The binder covers a mostly helical surface on a non-specific serine/threonine protein kinase from Peptoniphilus. Part of this surface is rich in acidic side chains, and part is largely hydrophobic, with a further aspartate on the strand that follows. The binder is a nanobody. All structures and binding effects described here are predicted by computation, and none has been measured.

Target sequence: MKVIKLNIPKEPQFFSSVRLLTSGLLMSYQLDFDQIEDVKAAVNEGLNIAMKHDCSLDIDLEYRISEEKVEIEISGFCPNVTDETSEETELAKTIINCLVDESRIEEDKLQLIINLV

Starting nanobody: QVQLQESGGGLVQAGGSLRLSCAASEHIFNNYALGWFRQAPGKEREFVAAIGRSGGSTYYADSVKGRFTISRDNAKRTQYLQMSSLKPEDTAVYYCAAALYARMLNNPILIEYWGQGTQVTVSS

Folding the sequences together gives this model.
Amino acid sequence: MKVIKLNIPKEPQFFSSVRLLTSGLLMSYQLDFDQIEDVKAAVNEGLNIAMKHDCSLDIDLEYRISEEKVEIEISGFCPNVTDETSEETELAKTIINCLVDESRIEEDKLQLIINLV
Amino acid sequence: QVQLQESGGGLVQAGGSLRLSCAASEHIFNNYALGWFRQAPGKEREFVAAIGRSGGSTYYADSVKGRFTISRDNAKRTQYLQMSSLKPEDTAVYYCAAALYARMLNNPILIEYWGQGTQVTVSS
Repeated sequence: MKVIKLNIPKEPQFFSSVRLLTSGLLMSYQLDFDQIEDVKAAVNEGLNIAMKHDCSLDIDLEYRISEEKVEIEISGFCPNVTDETSEETELAKTIINCLVDESRIEEDKLQLIINLV
Repeated sequence: QVQLQESGGGLVQAGGSLRLSCAASEHIFNNYALGWFRQAPGKEREFVAAIGRSGGSTYYADSVKGRFTISRDNAKRTQYLQMSSLKPEDTAVYYCAAALYARMLNNPILIEYWGQGTQVTVSS
């Protein structure tokens, strides 16, 4: 298992760096261009949600890569982020759920799972 | 202004084949994933097939896998649905659809553009 960690300020100018890292990490696996673009879009939606939270000044990303799957964990959310009062946030969750194999919001983080097998 | 235009629907006997076409505007064709939905009488609109912007990723509903093939023709800015081994259960209005990503075409709420629909009728 390989683990890659990234910490960025909560500023939109760093989102492109995250997308480039995500693309670079996934290019050597059995994912085609459209699948990699799906993952990048899901990560970007996760970053957009985290930007709406002001309990922290930064975002932590952790990529966990094994033979079976890629797990991407995005932090920087306020605790108990399961509150669904925003229509914009609900749409973003729906989009994320379509773009990856599994997604979960737990406590203060978003977890994305992409199957490699 | 028409963004997606379906054609090729009609009446066909069970076991037969039919090819649907959807011409897309330059903007939609170049920037969106494309796909098909269908709606049988008294039923909800259901996903049929989707193809990614690059043409590499394709997705099919279980009920049509192995019988239907989706493709893109860049020169004509047109997507196609080749339907083979047609069954009476395939009778429906078929809609061309567009969304930013192919996996989003599995959820009607995420569809940004719809065509007008074309009728496919499969007689037994």

Residues are numbered sequentially along each chain, without an antibody numbering scheme. The target's acidic stretch includes D32, D34, E37 and D38, and its hydrophobic patch includes I95, C98 and L99.

In the nanobody's CDR2 loop, S54 hydrogen-bonds to target D34, and S57 engages both D32 and D34. In CDR3, Y101 rests on target E37, A41 and L99, R103 pairs with target D101, and L110 lies against target T94, I95 and C98. Each step changes the baseline, meaning the best design so far, and is judged against it.

## Step 1: R103E

R103E is expected to reduce affinity. In the baseline, this CDR3 arginine lies against target D38 and L99 and forms a salt bridge with target D101. With glutamate, the nanobody cannot be placed reliably on the target. Charge repulsion is a likely contributor, since a carboxylate would now face aspartates. R103 stays.

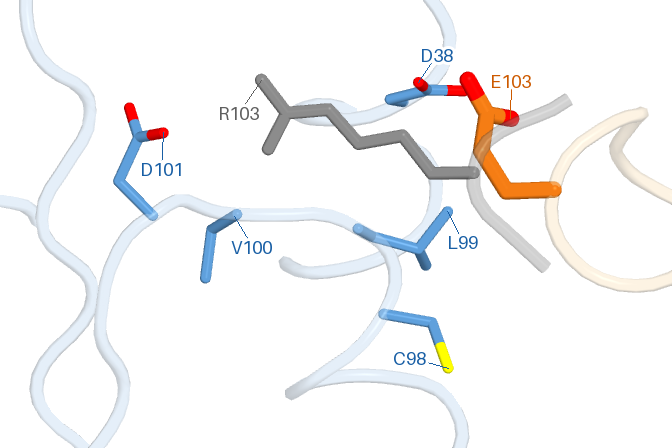
The R103E change with target D38, L99 and D101, showing the old side chain in gray, the new one in orange and target residues in blue. In every panel, a dashed line is a polar contact in that particular model; some don't hold up in repeat predictions, and the text doesn't count them.

## Step 2: S57K

The CDR2 change S57K comes out behind in the prediction. Serine hydrogen-bonds to target D32 and sits against D34, which its backbone also bonds. Lysine might seem a natural partner for these acids, but the variant has no dependable binding geometry. Its long side chain may fit poorly where the loop approaches so closely, and serine is kept.

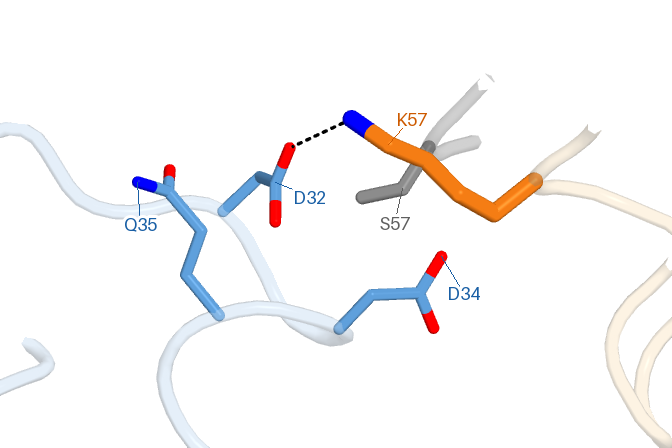
S57K beside target D32, D34 and Q35.

## Step 3: Y101W

With Y101W, the nanobody is expected to be a weaker binder. Its CDR3 tyrosine spans both parts of the site, touching target E37, A41 and L99. Tryptophan is also aromatic, yet the model settles on no clear arrangement for it. The larger ring system may be the wrong shape for this space, so the baseline stands.

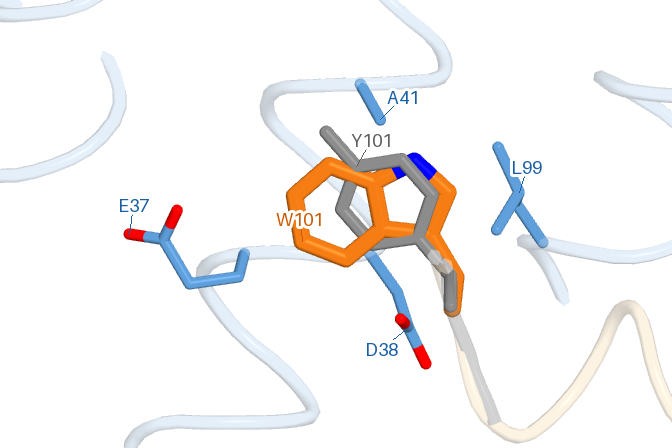
Y101W among target E37, D38, A41 and L99.

## Step 4: R53M

R53M underperforms in silico. This CDR2 arginine only grazes target D34 and E37, and the methionine variant's placement is uncertain, so direct contacts explain little. Electrostatic attraction acts over a distance, however, and a positive charge near the acidic stretch could help without close contact. The arginine remains.

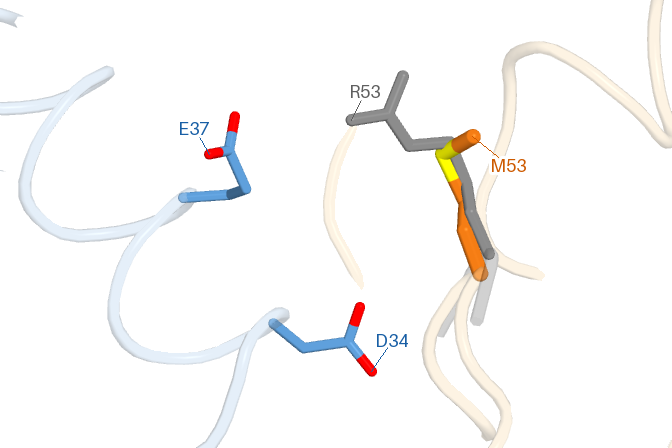
R53M near target D34 and E37.

## Step 5: R103N

The prediction puts R103N behind the baseline. Asparagine is short and neutral, unable to reproduce arginine's salt bridge to target D101, and no trustworthy complex emerges. Read alongside step 1, this suggests that avoiding repulsion is not enough: arginine's positive charge, its reach or both seem to contribute. The change is dropped.

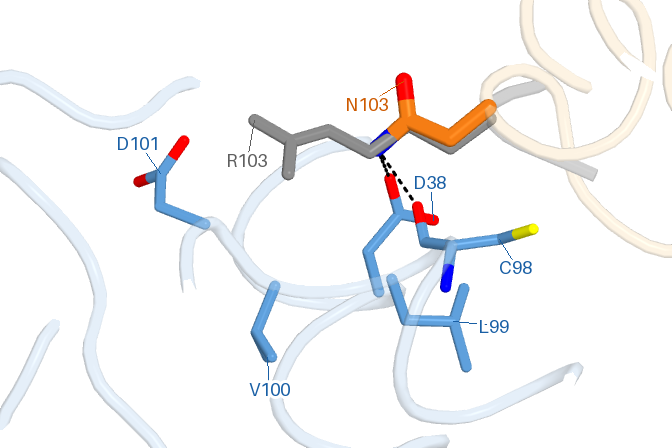
R103N with target D38, L99 and D101.

## Step 6: G56L

G56L is expected to enhance affinity. The CDR2 glycine makes only glancing contact with target D32 and D34, whereas leucine rests against D32 and hydrogen-bonds to D34 through its backbone. Nanobody S54 also gains a backbone bond to D34. Replacing a flexible glycine may both add contact surface and steady the loop around the aspartate. L56 joins the baseline.

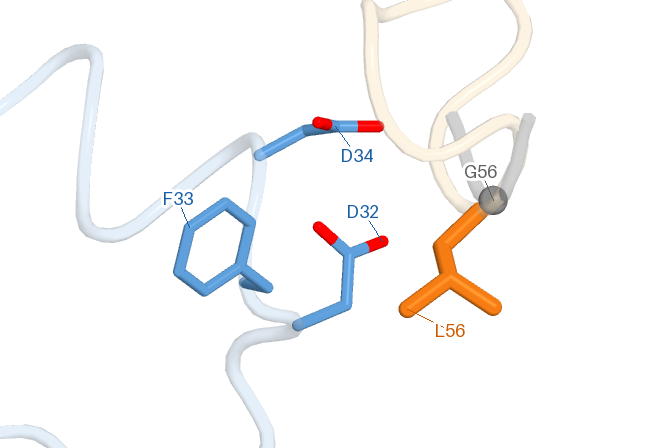
G56L beside target D32, F33 and D34.

## Step 7: L56N

Changing that same position again, with L56N, is expected to give a weaker binder. Leucine's contacts with target D32 and D34 give way to a complex too uncertain to interpret. Asparagine is similar in size and could in principle make the same backbone bond, which suggests that leucine's nonpolar surface matters. L56 is retained.

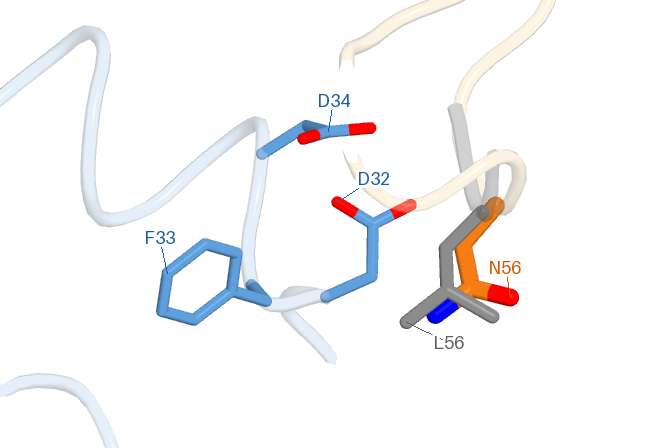
L56N with target D32, F33 and D34.

## Step 8: G55L

G55L comes out far behind in the prediction. This CDR2 glycine hardly meets target D34, yet with leucine the nanobody has no convincing placement. Glycine permits tight turns and close approaches that other residues resist, and either could matter here. A substitution that helps at one position need not help next door, and G55 stays.

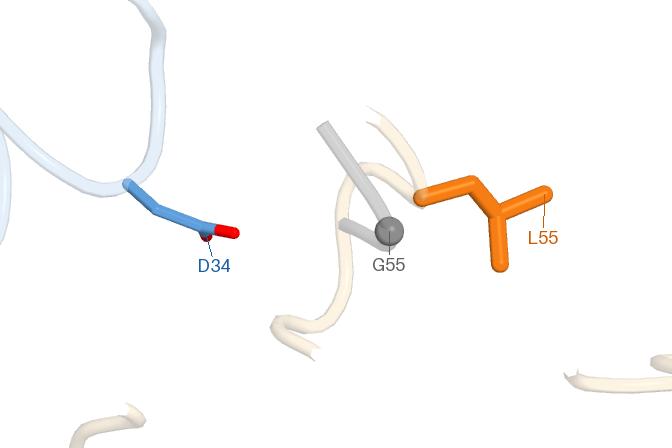
G55L next to target D34.

## Step 9: R103L

R103L is expected to reduce affinity sharply. In the current baseline, the arginine contacts target D38, L99 and V100, hydrogen-bonds to the backbone of C98 and V100, and keeps its salt bridge with D101. The leucine variant yields no reliable structure of the complex. A hydrophobic side chain might suit target L99, but it cannot replace those polar interactions, which probably explains the loss. Arginine is kept.

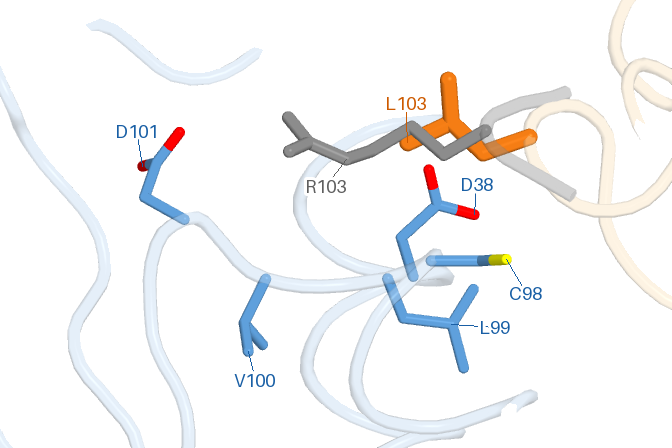
R103L among target D38, C98, L99, V100 and D101.

## Step 10: R53P

In silico, R53P underperforms by a wide margin. The baseline's R53 now forms a salt bridge with target E37, while the proline variant cannot be positioned with confidence. Like methionine, proline removes the charge. It also restricts the backbone and lacks an amide hydrogen, so it may distort CDR2 as well. The baseline is unchanged.

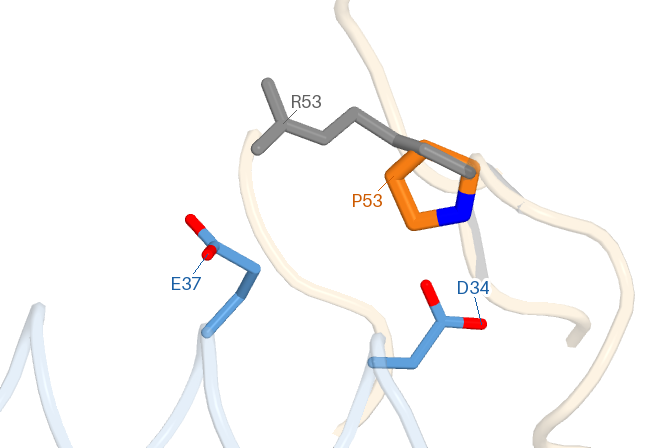
R53P beside target D34 and E37.

## Step 11: S54Y

S54Y outperforms the baseline in silico. Serine hydrogen-bonds to target D34 through both side chain and backbone. Tyrosine keeps the backbone bond and trades the other for packing against target F33 and D34. Nearby, nanobody G55 gains a backbone bond to D34, and L56 now reaches F33. Covering this phenylalanine plausibly outweighs the lost hydrogen bond, and Y54 is carried forward.

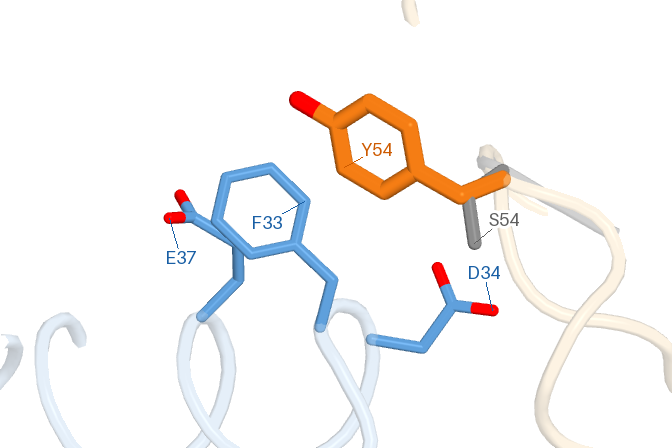
S54Y with target F33, D34 and E37.

## Step 12: Y54L

The Y54L variant is expected to be a weaker binder. Leucine touches the same target residues, F33 and D34, and preserves the backbone bond to D34, so the contacts do not explain the difference. A broad aromatic ring may simply fit against phenylalanine better than a branched aliphatic group does. Y54 remains.

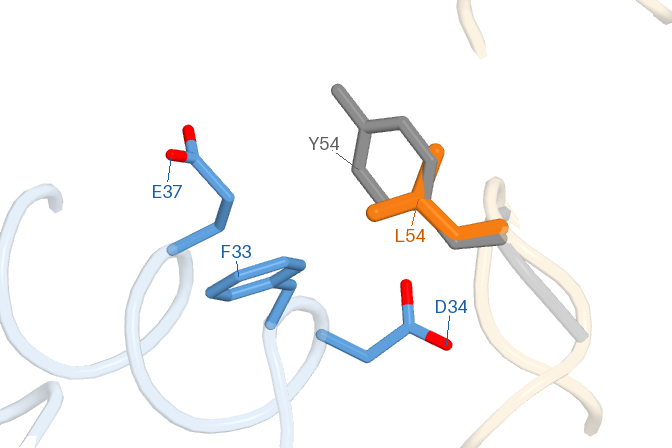
Y54L near target F33, D34 and E37.

## Step 13: S57A/N106L

Together, S57A/N106L come out about level with the baseline in the prediction. Alanine loses serine's hydrogen bond to target D32 but keeps the packing and backbone bond with D34. In CDR3, position 106 has no persistent target contact as either residue. Elsewhere, nanobody A102 gains a backbone bond to target D38, and nanobody N107 meets target C98. The changes may each be neutral or may offset one another, and neither is adopted here.

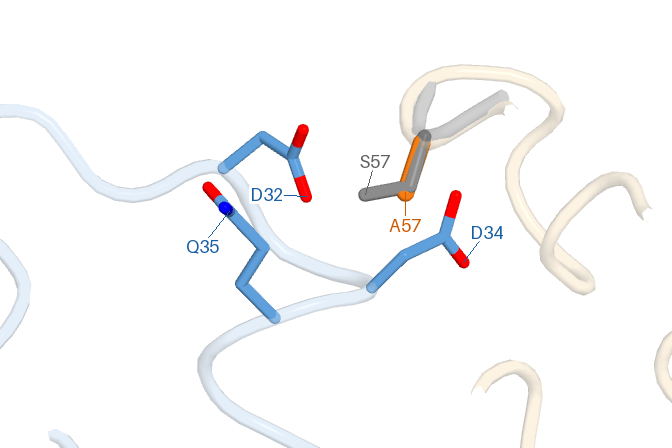
S57A beside target D32, D34 and Q35.

## Step 14: L110F

L110F is expected to leave affinity about the same. At this CDR3 position, phenylalanine lies against target T94, I95 and C98, just as leucine does. The patch appears to accept either hydrophobic shape, and the larger ring finds no new partner. The baseline keeps L110.

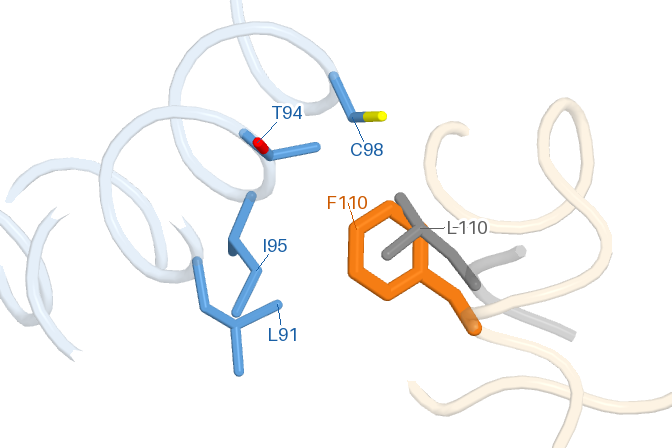
L110F with target L91, T94, I95 and C98.

## Step 15: M104L/N106L

The CDR3 pair M104L/N106L is expected to enhance affinity greatly. Where methionine only brushes target C98 and L99, L104 packs against both. L106 still has no steady partner on the target, and nanobody A102 gains a backbone bond to target D38.

Leucine's compact, branched shape may suit the hydrophobic patch better than flexible methionine. The A102 bond also appears in step 13, hinting that N106L influences the loop's shape. Neither change is tested alone, so the gain belongs to the pair, and both enter the baseline.

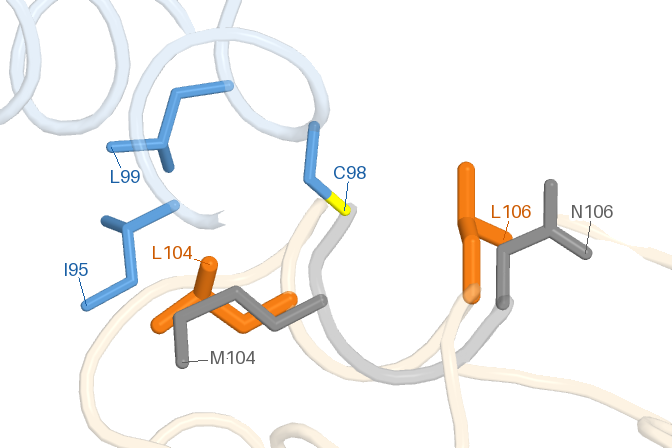
M104L/N106L with target I95, C98 and L99.

## Step 16: G55A/S57G

G55A/S57G falls far behind in the prediction. In the baseline, both CDR2 positions make backbone bonds to target D34, and S57 also bonds to D32. The variant's binding mode is unresolved. An added methyl group at 55 could crowd the turn, consistent with step 8, while glycine at 57 could loosen it. Their effects cannot be separated, and both are discarded.

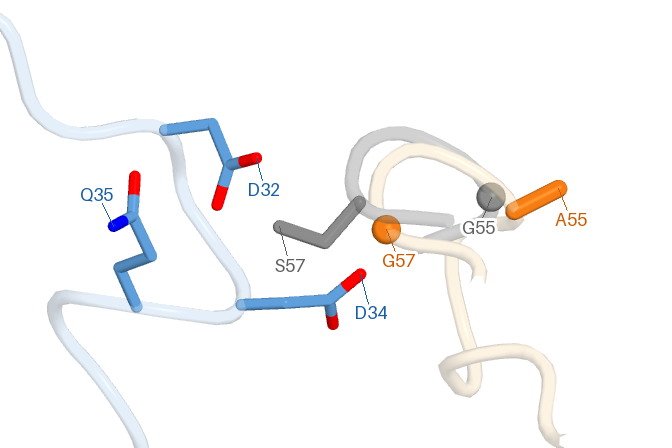
G55A/S57G near target D32, D34 and Q35.

## Step 17: Y101S

Y101S is expected to make a much weaker binder. Serine forms a hydrogen bond to target D38 but gives up tyrosine's packing against E37, A41 and L99. Although nanobody L104 gains contact with target I95, A102 loses its backbone bond to target D38, and R103 no longer packs against target D38 or V100. With both serine and tryptophan disfavored, tyrosine seems well sized to fill this space and support its CDR3 neighbors. Y101 stays.

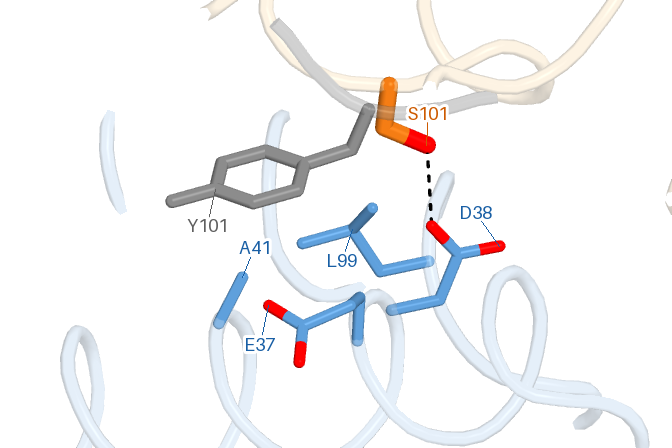
Y101S among target E37, D38, A41 and L99.

## The resulting design

The best design carries S54Y/G56L/M104L/N106L. It comes out far ahead of the starting nanobody in the prediction, and its interface is modelled with confidence.

Final nanobody: QVQLQESGGGLVQAGGSLRLSCAASEHIFNNYALGWFRQAPGKEREFVAAIGRYGLSTYYADSVKGRFTISRDNAKRTQYLQMSSLKPEDTAVYYCAAALYARLLLNPILIEYWGQGTQVTVSS

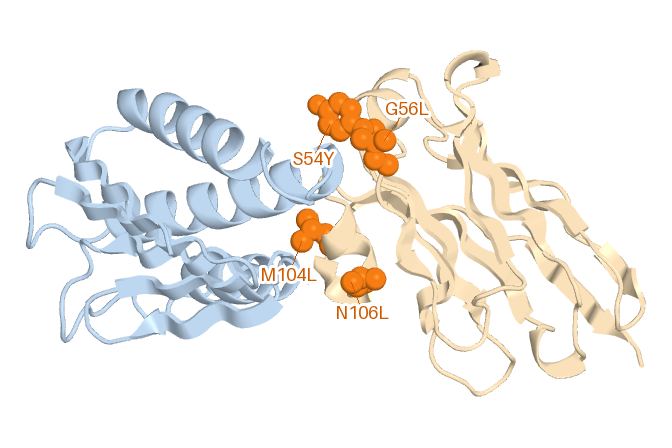
The whole final complex, with the target in pale blue, the nanobody in pale orange and side chains that differ from the start as orange spheres.

## What this target wants from a binder

At the acidic stretch, the predictions favor a CDR2 loop whose backbone, from R53 through S57, hydrogen-bonds to target D34. Among the residues tried, they prefer arginine at 53, aromatic tyrosine at 54 and nonpolar leucine at 56, with the latter two covering target F33. Position 55 is best left as glycine and 57 as a small residue: serine is retained, though alanine is tolerated alongside N106L.

In CDR3, the predictions favor tyrosine at 101 to span the site, and arginine at 103 to reach target D101 and the nearby backbone. Leucines at 104 and 106 are favored as a pair, although only L104 packs against the target, at C98 and L99. At 110, leucine and phenylalanine serve about equally against the hydrophobic patch.

The changes to avoid, according to the predictions, are removing either arginine, replacing either tyrosine with the alternatives tried, putting polar asparagine at 56, and adding bulk at 55 or 57. Even on this acidic surface, added positive charge is no guarantee of a predicted gain, and the modelled improvements come with closer packing and added backbone hydrogen bonds.